A binder for this site has to solve a mixed chemical problem: the helical surface of the target, a DUF4351 domain-containing protein from Gammaproteobacteria, sets greasy side chains beside polar and charged ones. Covering the former must not leave the latter buried without partners. Every structure and change in binding described here was computed, and none was checked by experiment.

Target sequence: MKTMLYERMQNWYRTAEANGKAKGEEIGEAKILVHMLEKKFGVLPASLRATIDHLDSEALLKCSEQLLTAKTVQDVFKAS

Starting antibody Fv: VH: EVQLVESGGGLVQPGGSLRLSCAASGYTFTDYEIHWVRQAPGKGLEWIGGIDPKKGTAIFSPKFKGRFTISADTSKNTAYLQMNSLRAEDTAVYYCARAYRRRGFDYWGQGTLVTVSS VL: DIQMTQSPSSLSASVGDRVTITCRASSSIFLLLVHWYQQKPGKAPKLLIYSTSSLQSGVPSRFSGSRSGTDFTLTISSLQPEDFATYYCQQDFGPLTFGQGTKVEIK

Predicted starting complex, target first:
């Protein structure tokens, strides 16, 4: 009984740590993307910043790649 | 039980002001955004704006920026919609609703009616 | 800003019918999410489908959502008497916007 609870608690701890790290990376990636967008295109609307703050790493990476060739803010978010 | 309760609606003359309240209970207030959505009689839903109570930052539909403001008081678990320079076309039922990130509005208040008439 | 064109504006159907309602986005944003709501007269809207295809807790499995390109679809696989209502889509990229609504009426 104690061994099973110990293993369950250890699994919960590892899951929480991994989730916390992944969330921190997304926050950093979003901040960098917003910074780069604003350097290239000027101040972003608050609603767009709010959307970017809720994107996952896969989406943020795709937007960062599209930024390299984007001529407008809209080009960053269009399907390629 | 999650509950959102709007209050402060009523009859107001054109050019007047009104503040609506959205009292939240049954959940951690700062974990969810609060949004305001209105519906004119016989018409569809129209998003006004929203606020992140933790950050205190508000976003607005471009249509309403400048006349309406949104605020929250985390000590009272309450969000507010301040409406100024009201017009007849602002007559509607006003709802507050909560959102977790981009998962839609999962809980809504009952709505409060605002009538702008001479 | 993204406009959502919802169609049809109304439809008549019988219990047991398969019903589809479509919202078309004005732009091909790959990050666009759409939520679906049901509203009955005198009541607040009720969330059915969030983030395009996720079923909200407590909502019957006859409701489903999907996307093809710029078209987002709500499907009711077998219409029930309690499903006669107005349905709205809502897009979630940048400023939030609702479709105009689709009234589903008894035939």
């Amino acid at each position: 009984m104690k061994t099973m609870l110990y293993e369950r608690m250890q699994n919960w701890y590892r899951t929480a740590e991994a989730n916390g790290k992944a969330k921190g990376e997304e926050i950093g990636e979003a901040k960098i993307l917003v910074h780069m967008l604003e350097k290239k295109f000027g101040v972003l609307p608050a609603s767009l910043r709010a959307t970017i703050d809720h994107l996952d790493s896969e989406a943020l990476l795709k937007c960062s790649e599209q930024l390299l060739t984007a001529k407008t803010v809209q080009d960053v978010f269009k399907a390629s | 039980e999650v509950q959102l309760v709007e209050s402060g609606g009523g009859l107001v003359q054109p050019g007047g002001s009104l503040r609506l309240s959205c009292a939240a209970s049954g959940y951690t207030f700062t974990d969810y955004e609060i949004h305001w959505v209105r519906q004119a009689p016989g018409k569809g839903l129209e998003w006004i704006g929203g606020i992140d109570p933790k950050k205190g930052t508000a976003i607005f539909s471009p249509k309403f920026k400048g006349r309406f403001t949104i605020s929250a008081d985390t000590s009272k678990n309450t969000a507010y919609l301040q409406m100024n320079s009201l017009r007849a076309e602002d007559t509607a039922v006003y709802y507050c609703a909560r959102a977790y990130r981009r998962r839609g509005f999962d809980y809504w208040g009952q709505g409060t009616l605002v009538t702008v008439s001479s | 800003d993204i406009q959502m064109t919802q169609s049809p504006s109304s439809l008549s159907a019988s219990v047991g019918d398969r019903v589809t309602i479509t919202c078309r986005a004005s732009s091909s944003i790959f990050l666009l999410l759409v939520h679906w709501y049901q509203q009955k007269p005198g009541k607040a809207p009720k969330l059915l489908i969030y983030s395009t295809s996720s079923l909200q807790s407590g909502v019957p499995s006859r409701f489903s959502g999907s996307r093809s390109g710029t078209d987002f679809t709500l499907t009711i696989s077998s219409l029930q008497p309690e499903d006669f209502a107005t349905y709205y889509c809502q897009q979630d990229f940048g400023p939030l916007t609702f479709g105009q609504g689709t009234k589903v009426e008894i035939k």

Binder residues carry H: for the heavy chain or L: for the light chain, while unprefixed residues belong to the target. Numbering is sequential along each chain. The best design so far, initially the starting Fv, is called the incumbent.

## Variant 1

H:R101K/L:L31P was predicted to bind much more weakly than the start. In CDR-H3, H:R101 had rested against H54 and hydrogen-bonded to its backbone, despite the like charge of K23 nearby. In CDR-L1, L:L31 had touched L55, A59 and F77. Lysine offers fewer hydrogen-bond donors and proline restricts the backbone, but without a reliable pose the cause remained uncertain.

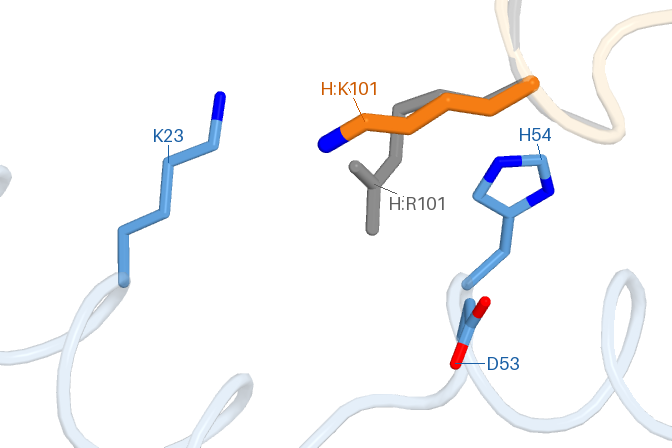
H:R101K laid onto the earlier pose near K23, D53 and H54, with the old side chain gray, the new one orange and target residues blue. In every panel, a dashed line is a polar contact in that particular model; the text follows the consensus of the predictions, so the two can differ.

## Variant 2

L:F30H/L:F93R was far inferior by the score. L:F30 had lain against K62, C63, F77 and A79, sharing a backbone hydrogen bond with F77, while L:F93 in CDR-L3 covered L48, T51 and F77. The variant could not be placed confidently. Polar replacements probably suited this largely nonpolar patch poorly.

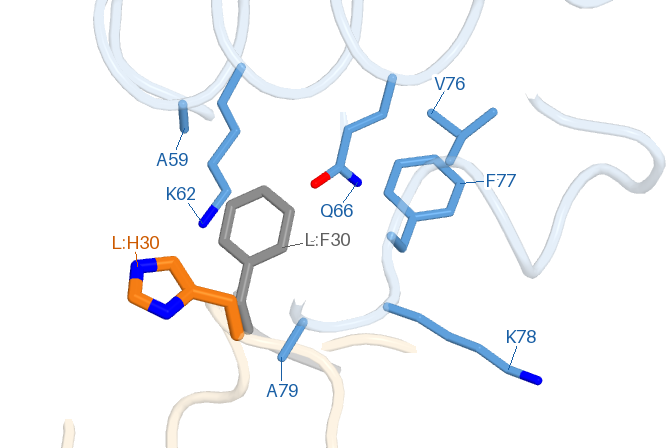
L:F30H overlaid on the earlier pose beside K62, F77 and A79.

## Variant 3

H:R102I/L:I29V/L:F93E was expected to reduce affinity sharply. H:R102 had leaned on T51 and H54, and L:I29 on F77 and K78. No dependable pose emerged. Burying glutamate against L48 and F77 would be costly, although the two shortened side chains could also have contributed.

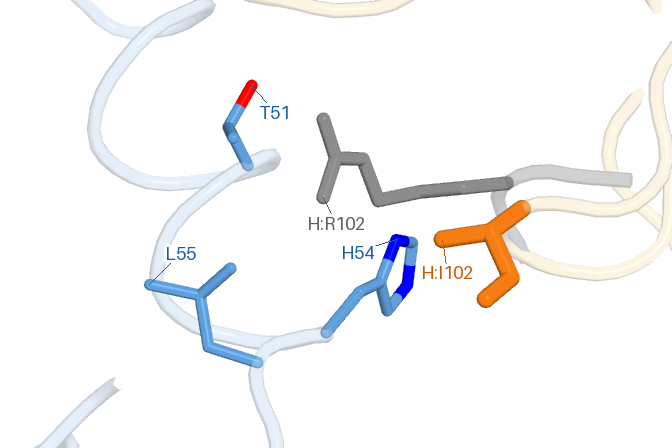
H:R102I superimposed on the earlier pose near T51, H54 and L55.

## Variant 4

With H:R102I/L:I29Q/L:L31M, the modelled interaction got much weaker. Both phenylalanines remained, yet the binding geometry was uncertain, so keeping them was not enough. Glutamine brought a polar amide to a position that had touched F77, methionine was more flexible than leucine, and isoleucine lacked arginine's reach along T51 and H54.

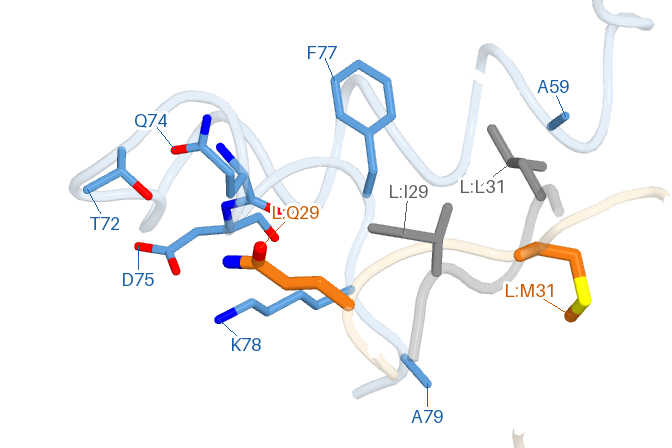
L:L31M and L:I29Q on the earlier pose, near A59, F77 and K78.

## Variant 5

H:R101S/L:I29V/L:P95Y scored as far inferior to the incumbent. Serine was probably too short to reproduce arginine's hold on H54, and valine trimmed the side chain facing F77 and K78. Tyrosine replaced the compact CDR-L3 proline that had met S47. No trustworthy pose was available to separate these effects.

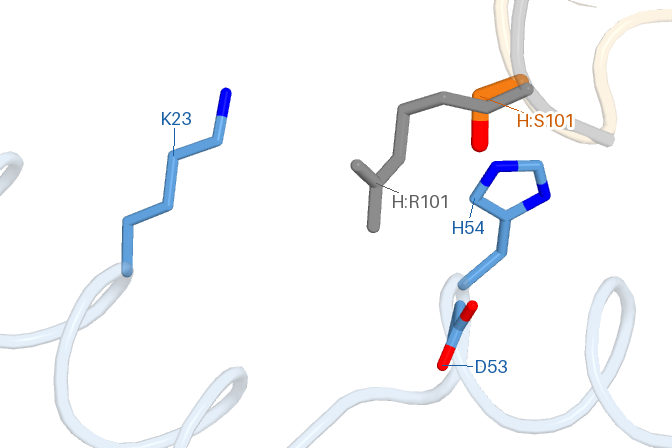
H:R101S placed on the earlier pose near K23, D53 and H54.

## Variant 6

L:I29V/L:F30V/L:G94Y was predicted to bind far more weakly. The two valines removed nonpolar surface from the loop beside F77. L:G94 had hydrogen-bonded to T51 through its backbone, an approach that a bulky tyrosine might obstruct. The complex was too uncertain to show which mattered.

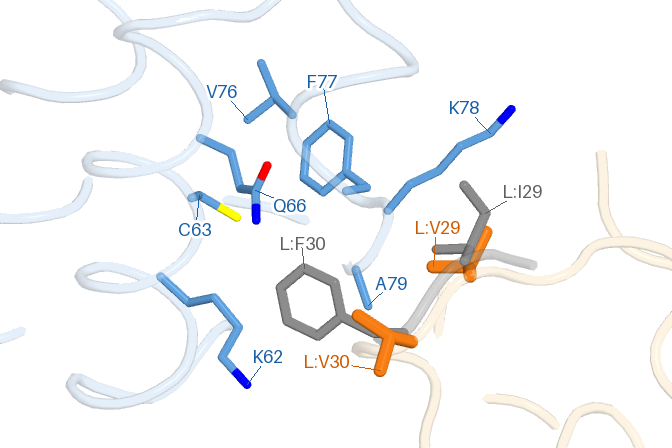
L:F30V and L:I29V near K62, C63, F77 and K78.

## Variant 7

H:R101K/L:L31P/L:S54N was predicted to bind more tightly and became the incumbent. H:K101 still touched H54 but lost the backbone hydrogen bond, and the close approach to K23 disappeared. L:P31 kept L55 and F77, while L:F30 took over the contact with A59.

Only L:S54N distinguished this design from variant 1, yet neither residue at that CDR-L2 position touched the target consistently. The contacts did not explain the reversal, which cautions against condemning a substitution from one combination.

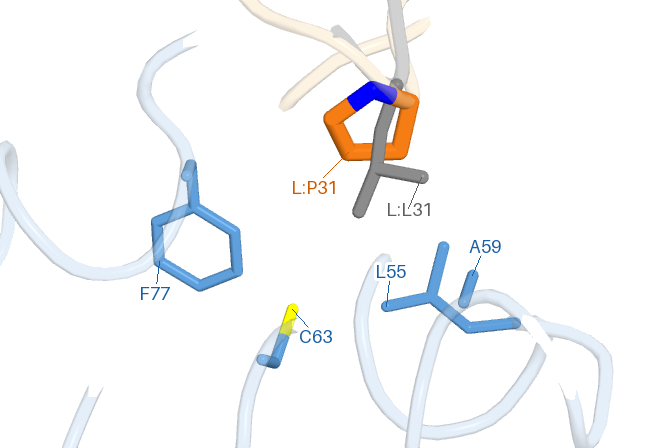
L:L31P beside L55, A59, C63 and F77.

## Variant 8

L:F93I alone was expected to reduce affinity greatly. The phenylalanine had spanned L48, T51 and F77, and its replacement left no convincing pose. Because isoleucine is also hydrophobic, this isolated substitution suggested that the patch needed the ring's size and flat shape as well as its greasiness.

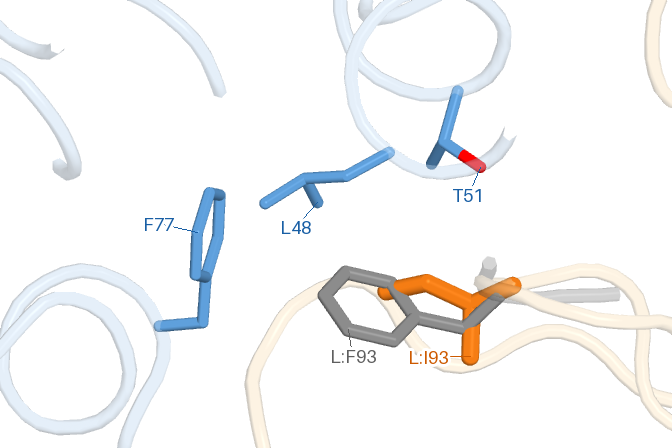
L:F93I overlaid on the earlier pose against L48, T51 and F77.

## Variant 9

The modelled interaction became far weaker with H:R102K/L:F93V/L:G94N. H:R102, by then touching only H54, was swapped for another cation, while asparagine added a side chain where the glycine backbone had bonded to T51. The pose was unreliable. Losing the L:F93 ring was a plausible cause, given variant 8.

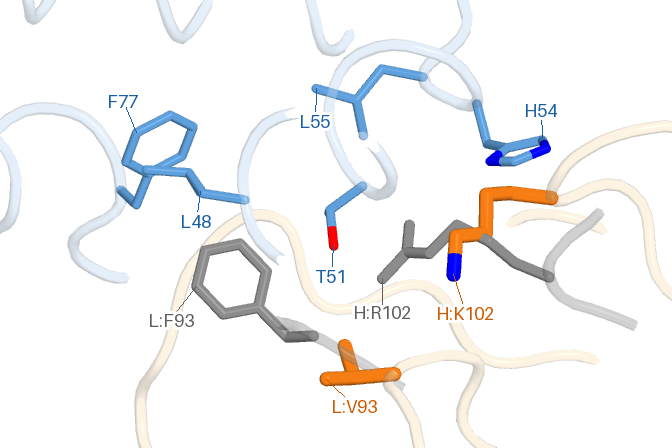
H:R102K and L:F93V near L48, T51, H54 and F77.

## Variant 10

L:F30Y/L:P31I/L:F93Y was markedly inferior by the score, with no confident placement. Both rings survived, but each gained a hydroxyl that might have crowded the surface around F77 or lacked a hydrogen-bond partner. Isoleucine also replaced the proline against L55 and F77, so the tyrosines could not be blamed alone.

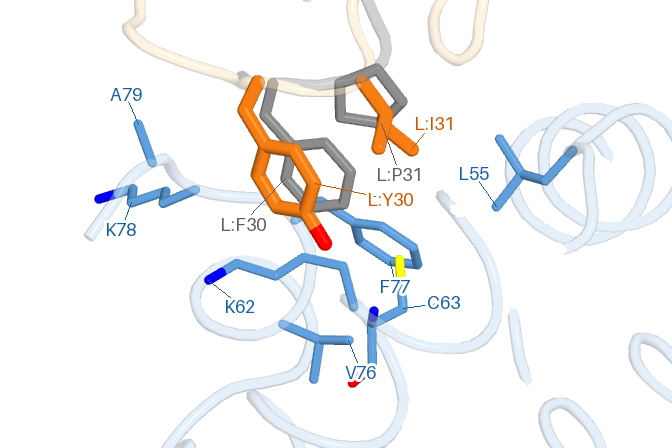
L:F30Y and L:P31I near L55, K62, C63 and F77.

## Variant 11

H:R103D/L:L33K was expected to enhance affinity, and both substitutions were carried forward. Neither position, in CDR-H3 and CDR-L1 respectively, made a persistent target contact before or after. Elsewhere, H:I59 in CDR-H2 added A50 to its contacts with A46 and S47. The altered charges may have repositioned the loops, but no direct contact explained the gain.

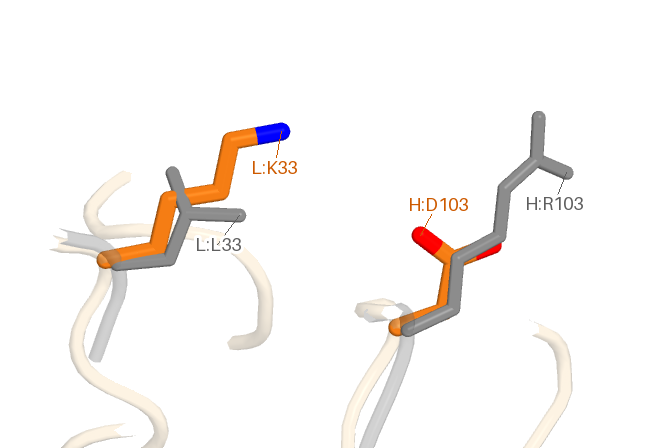
H:R103D and L:L33K, with no target residue close enough to be drawn.

## Variant 12

For L:F30W/L:D92N/L:F93S, the prediction was much weaker binding. Tryptophan may have been too large for the space L:F30 occupied among A59, K62, C63, F77 and A79. Serine removed the other ring, and asparagine neutralized an aspartate that had only grazed T51. No credible arrangement of the complex resulted.

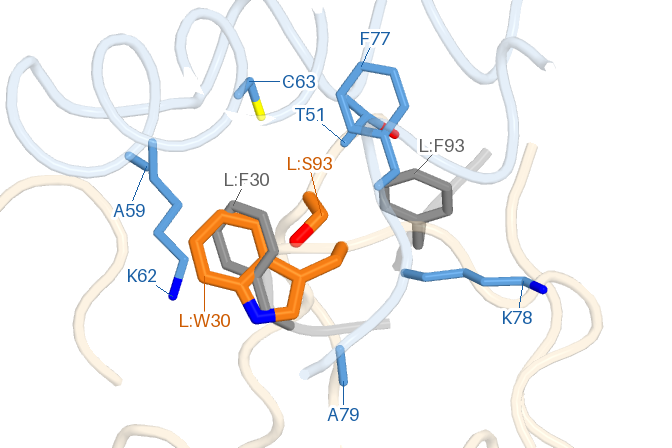
L:F30W and L:F93S near T51, K62, C63 and F77.

## Variant 13

H:T30S/H:K101R/L:P31F strengthened the modelled interaction and gave the next incumbent. Where proline had touched only L55 and F77, L:F31 also reached T51, A59 and C63. The restored H:R101 regained its hydrogen bond to the H54 backbone, while H:S30 in CDR-H1, like the threonine, made no lasting contact. Fuller nonpolar coverage and the recovered bond were both plausible contributors, though neither was tested alone.

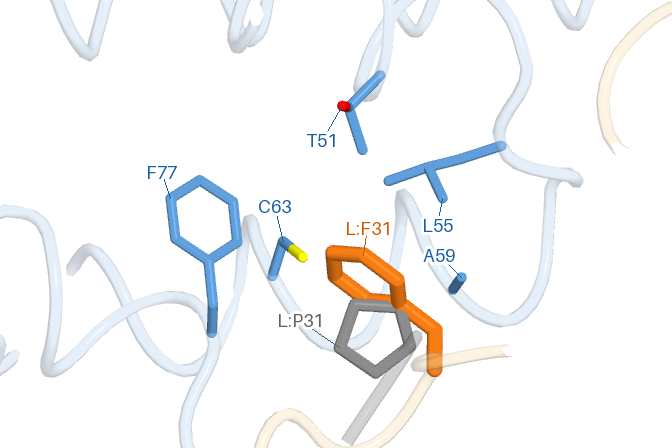
L:P31F among T51, L55, A59, C63 and F77.

## Variant 14

L:L96Y was superior by the score and was retained. The CDR-L3 leucine had no consistent target contact, and tyrosine only brushed H54, which seemed too little to explain the gain. The resulting model also showed a salt bridge from H:R101 to E26 and a hydrogen bond from H:E33 to H54, so the ring may have helped by organizing neighboring loops.

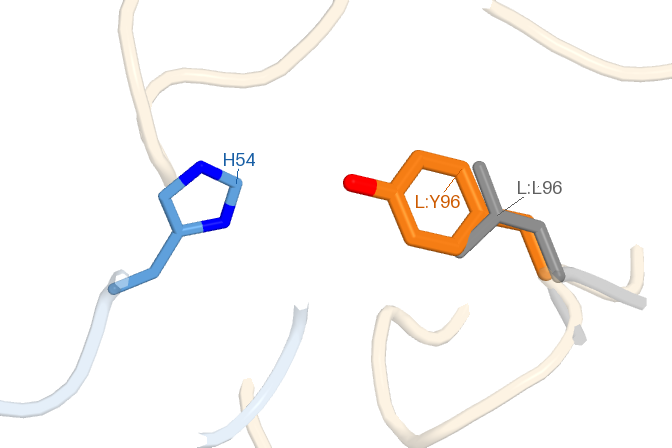
L:L96Y beside H54.

## Variant 15

H:K55Y/H:R101G/L:G94P was predicted to bind much more weakly, and its pose was uncertain. Tyrosine removed the charge behind the salt bridge from H:K55, in CDR-H2, to D53. Glycine eliminated the side chain that had engaged E26 and H54, and proline constrained the backbone that had bonded to T51. Any of these could have been damaging.

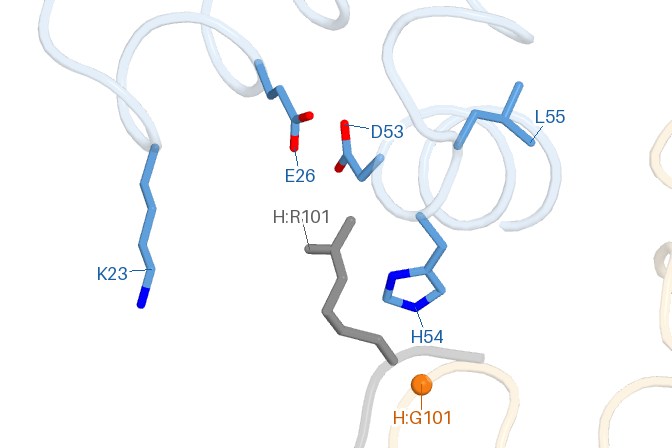
H:R101G near K23, E26, D53 and H54.

## Variant 16

H:E33L/L:S28I/L:Y96M was expected to reduce affinity substantially. In CDR-H1, H:L33 lost glutamate's hydrogen bond to H54 and scarcely reached that residue, while L:M96 had no steady contact. L:I28 preserved serine's backbone hydrogen bond with A79 and added side-chain contact there, but L:F93 lost touch with T51. The extra nonpolar contact apparently could not offset the losses around H54 and T51.

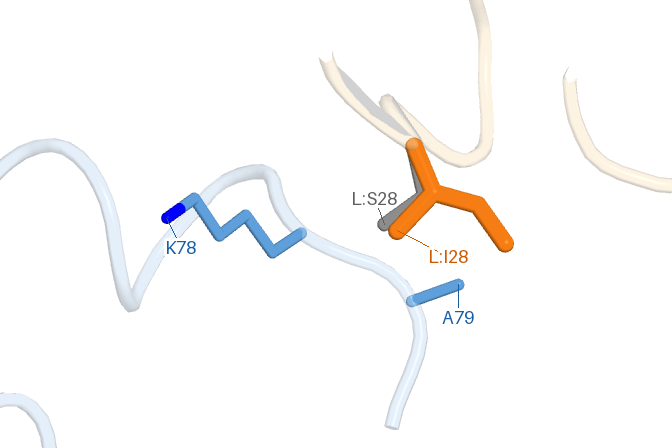
L:S28I beside K78 and A79.

## The final design and its site

Variant 14 was the best design, far superior to the start by the score and with a confidently modelled interface. Its net substitutions were H:T30S/H:R103D/L:L31F/L:L33K/L:S54N/L:L96Y.

Final sequence: VH: EVQLVESGGGLVQPGGSLRLSCAASGYTFSDYEIHWVRQAPGKGLEWIGGIDPKKGTAIFSPKFKGRFTISADTSKNTAYLQMNSLRAEDTAVYYCARAYRRDGFDYWGQGTLVTVSS VL: DIQMTQSPSSLSASVGDRVTITCRASSSIFFLKVHWYQQKPGKAPKLLIYSTSNLQSGVPSRFSGSRSGTDFTLTISSLQPEDFATYYCQQDFGPYTFGQGTKVEIK

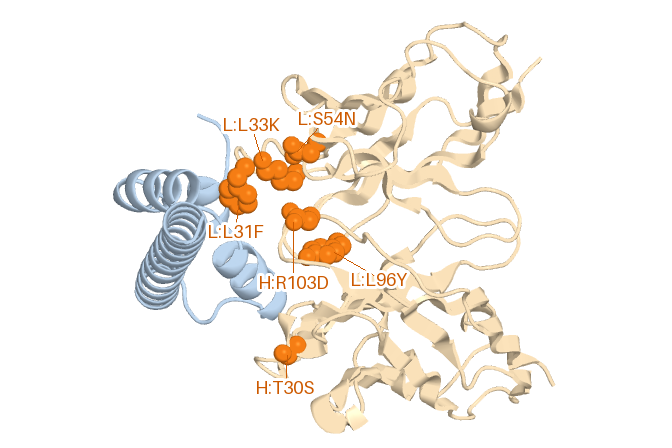
The final complex, with the target pale blue, the binder pale orange and side chains that differ from the start as orange spheres.

The predictions favored three phenylalanines around F77: L:F30 extending toward K62 and C63, L:F31 covering L55 and A59, and L:F93 reaching L48 and T51. The evidence was clearest for L:F93, where even isoleucine alone was strongly disfavored. Position L:31 was more permissive, although phenylalanine made the broadest contact. L:I29, H:I59 and L:P95 supplied further nonpolar packing.

The polar side favored a cation at H:K55 for D53, a long hydrogen-bond donor at H:R101 for E26 and the H54 backbone, and a polar partner for H54 at H:E33. H:R102 rested against H54, while the backbones of L:S28, L:F30 and L:G94 bonded to A79, F77 and T51. Support for these choices came from modelled contacts and combined substitutions, so their individual importance remained uncertain.

Positions with little direct contact were worth exploring, since several predicted gains arose there. The predictions argued against shrinking, charging or enlarging the rings at L:F30 and L:F93, adding a side chain at L:G94, or trading the polar partners of D53 and H54 for hydrophobic bulk.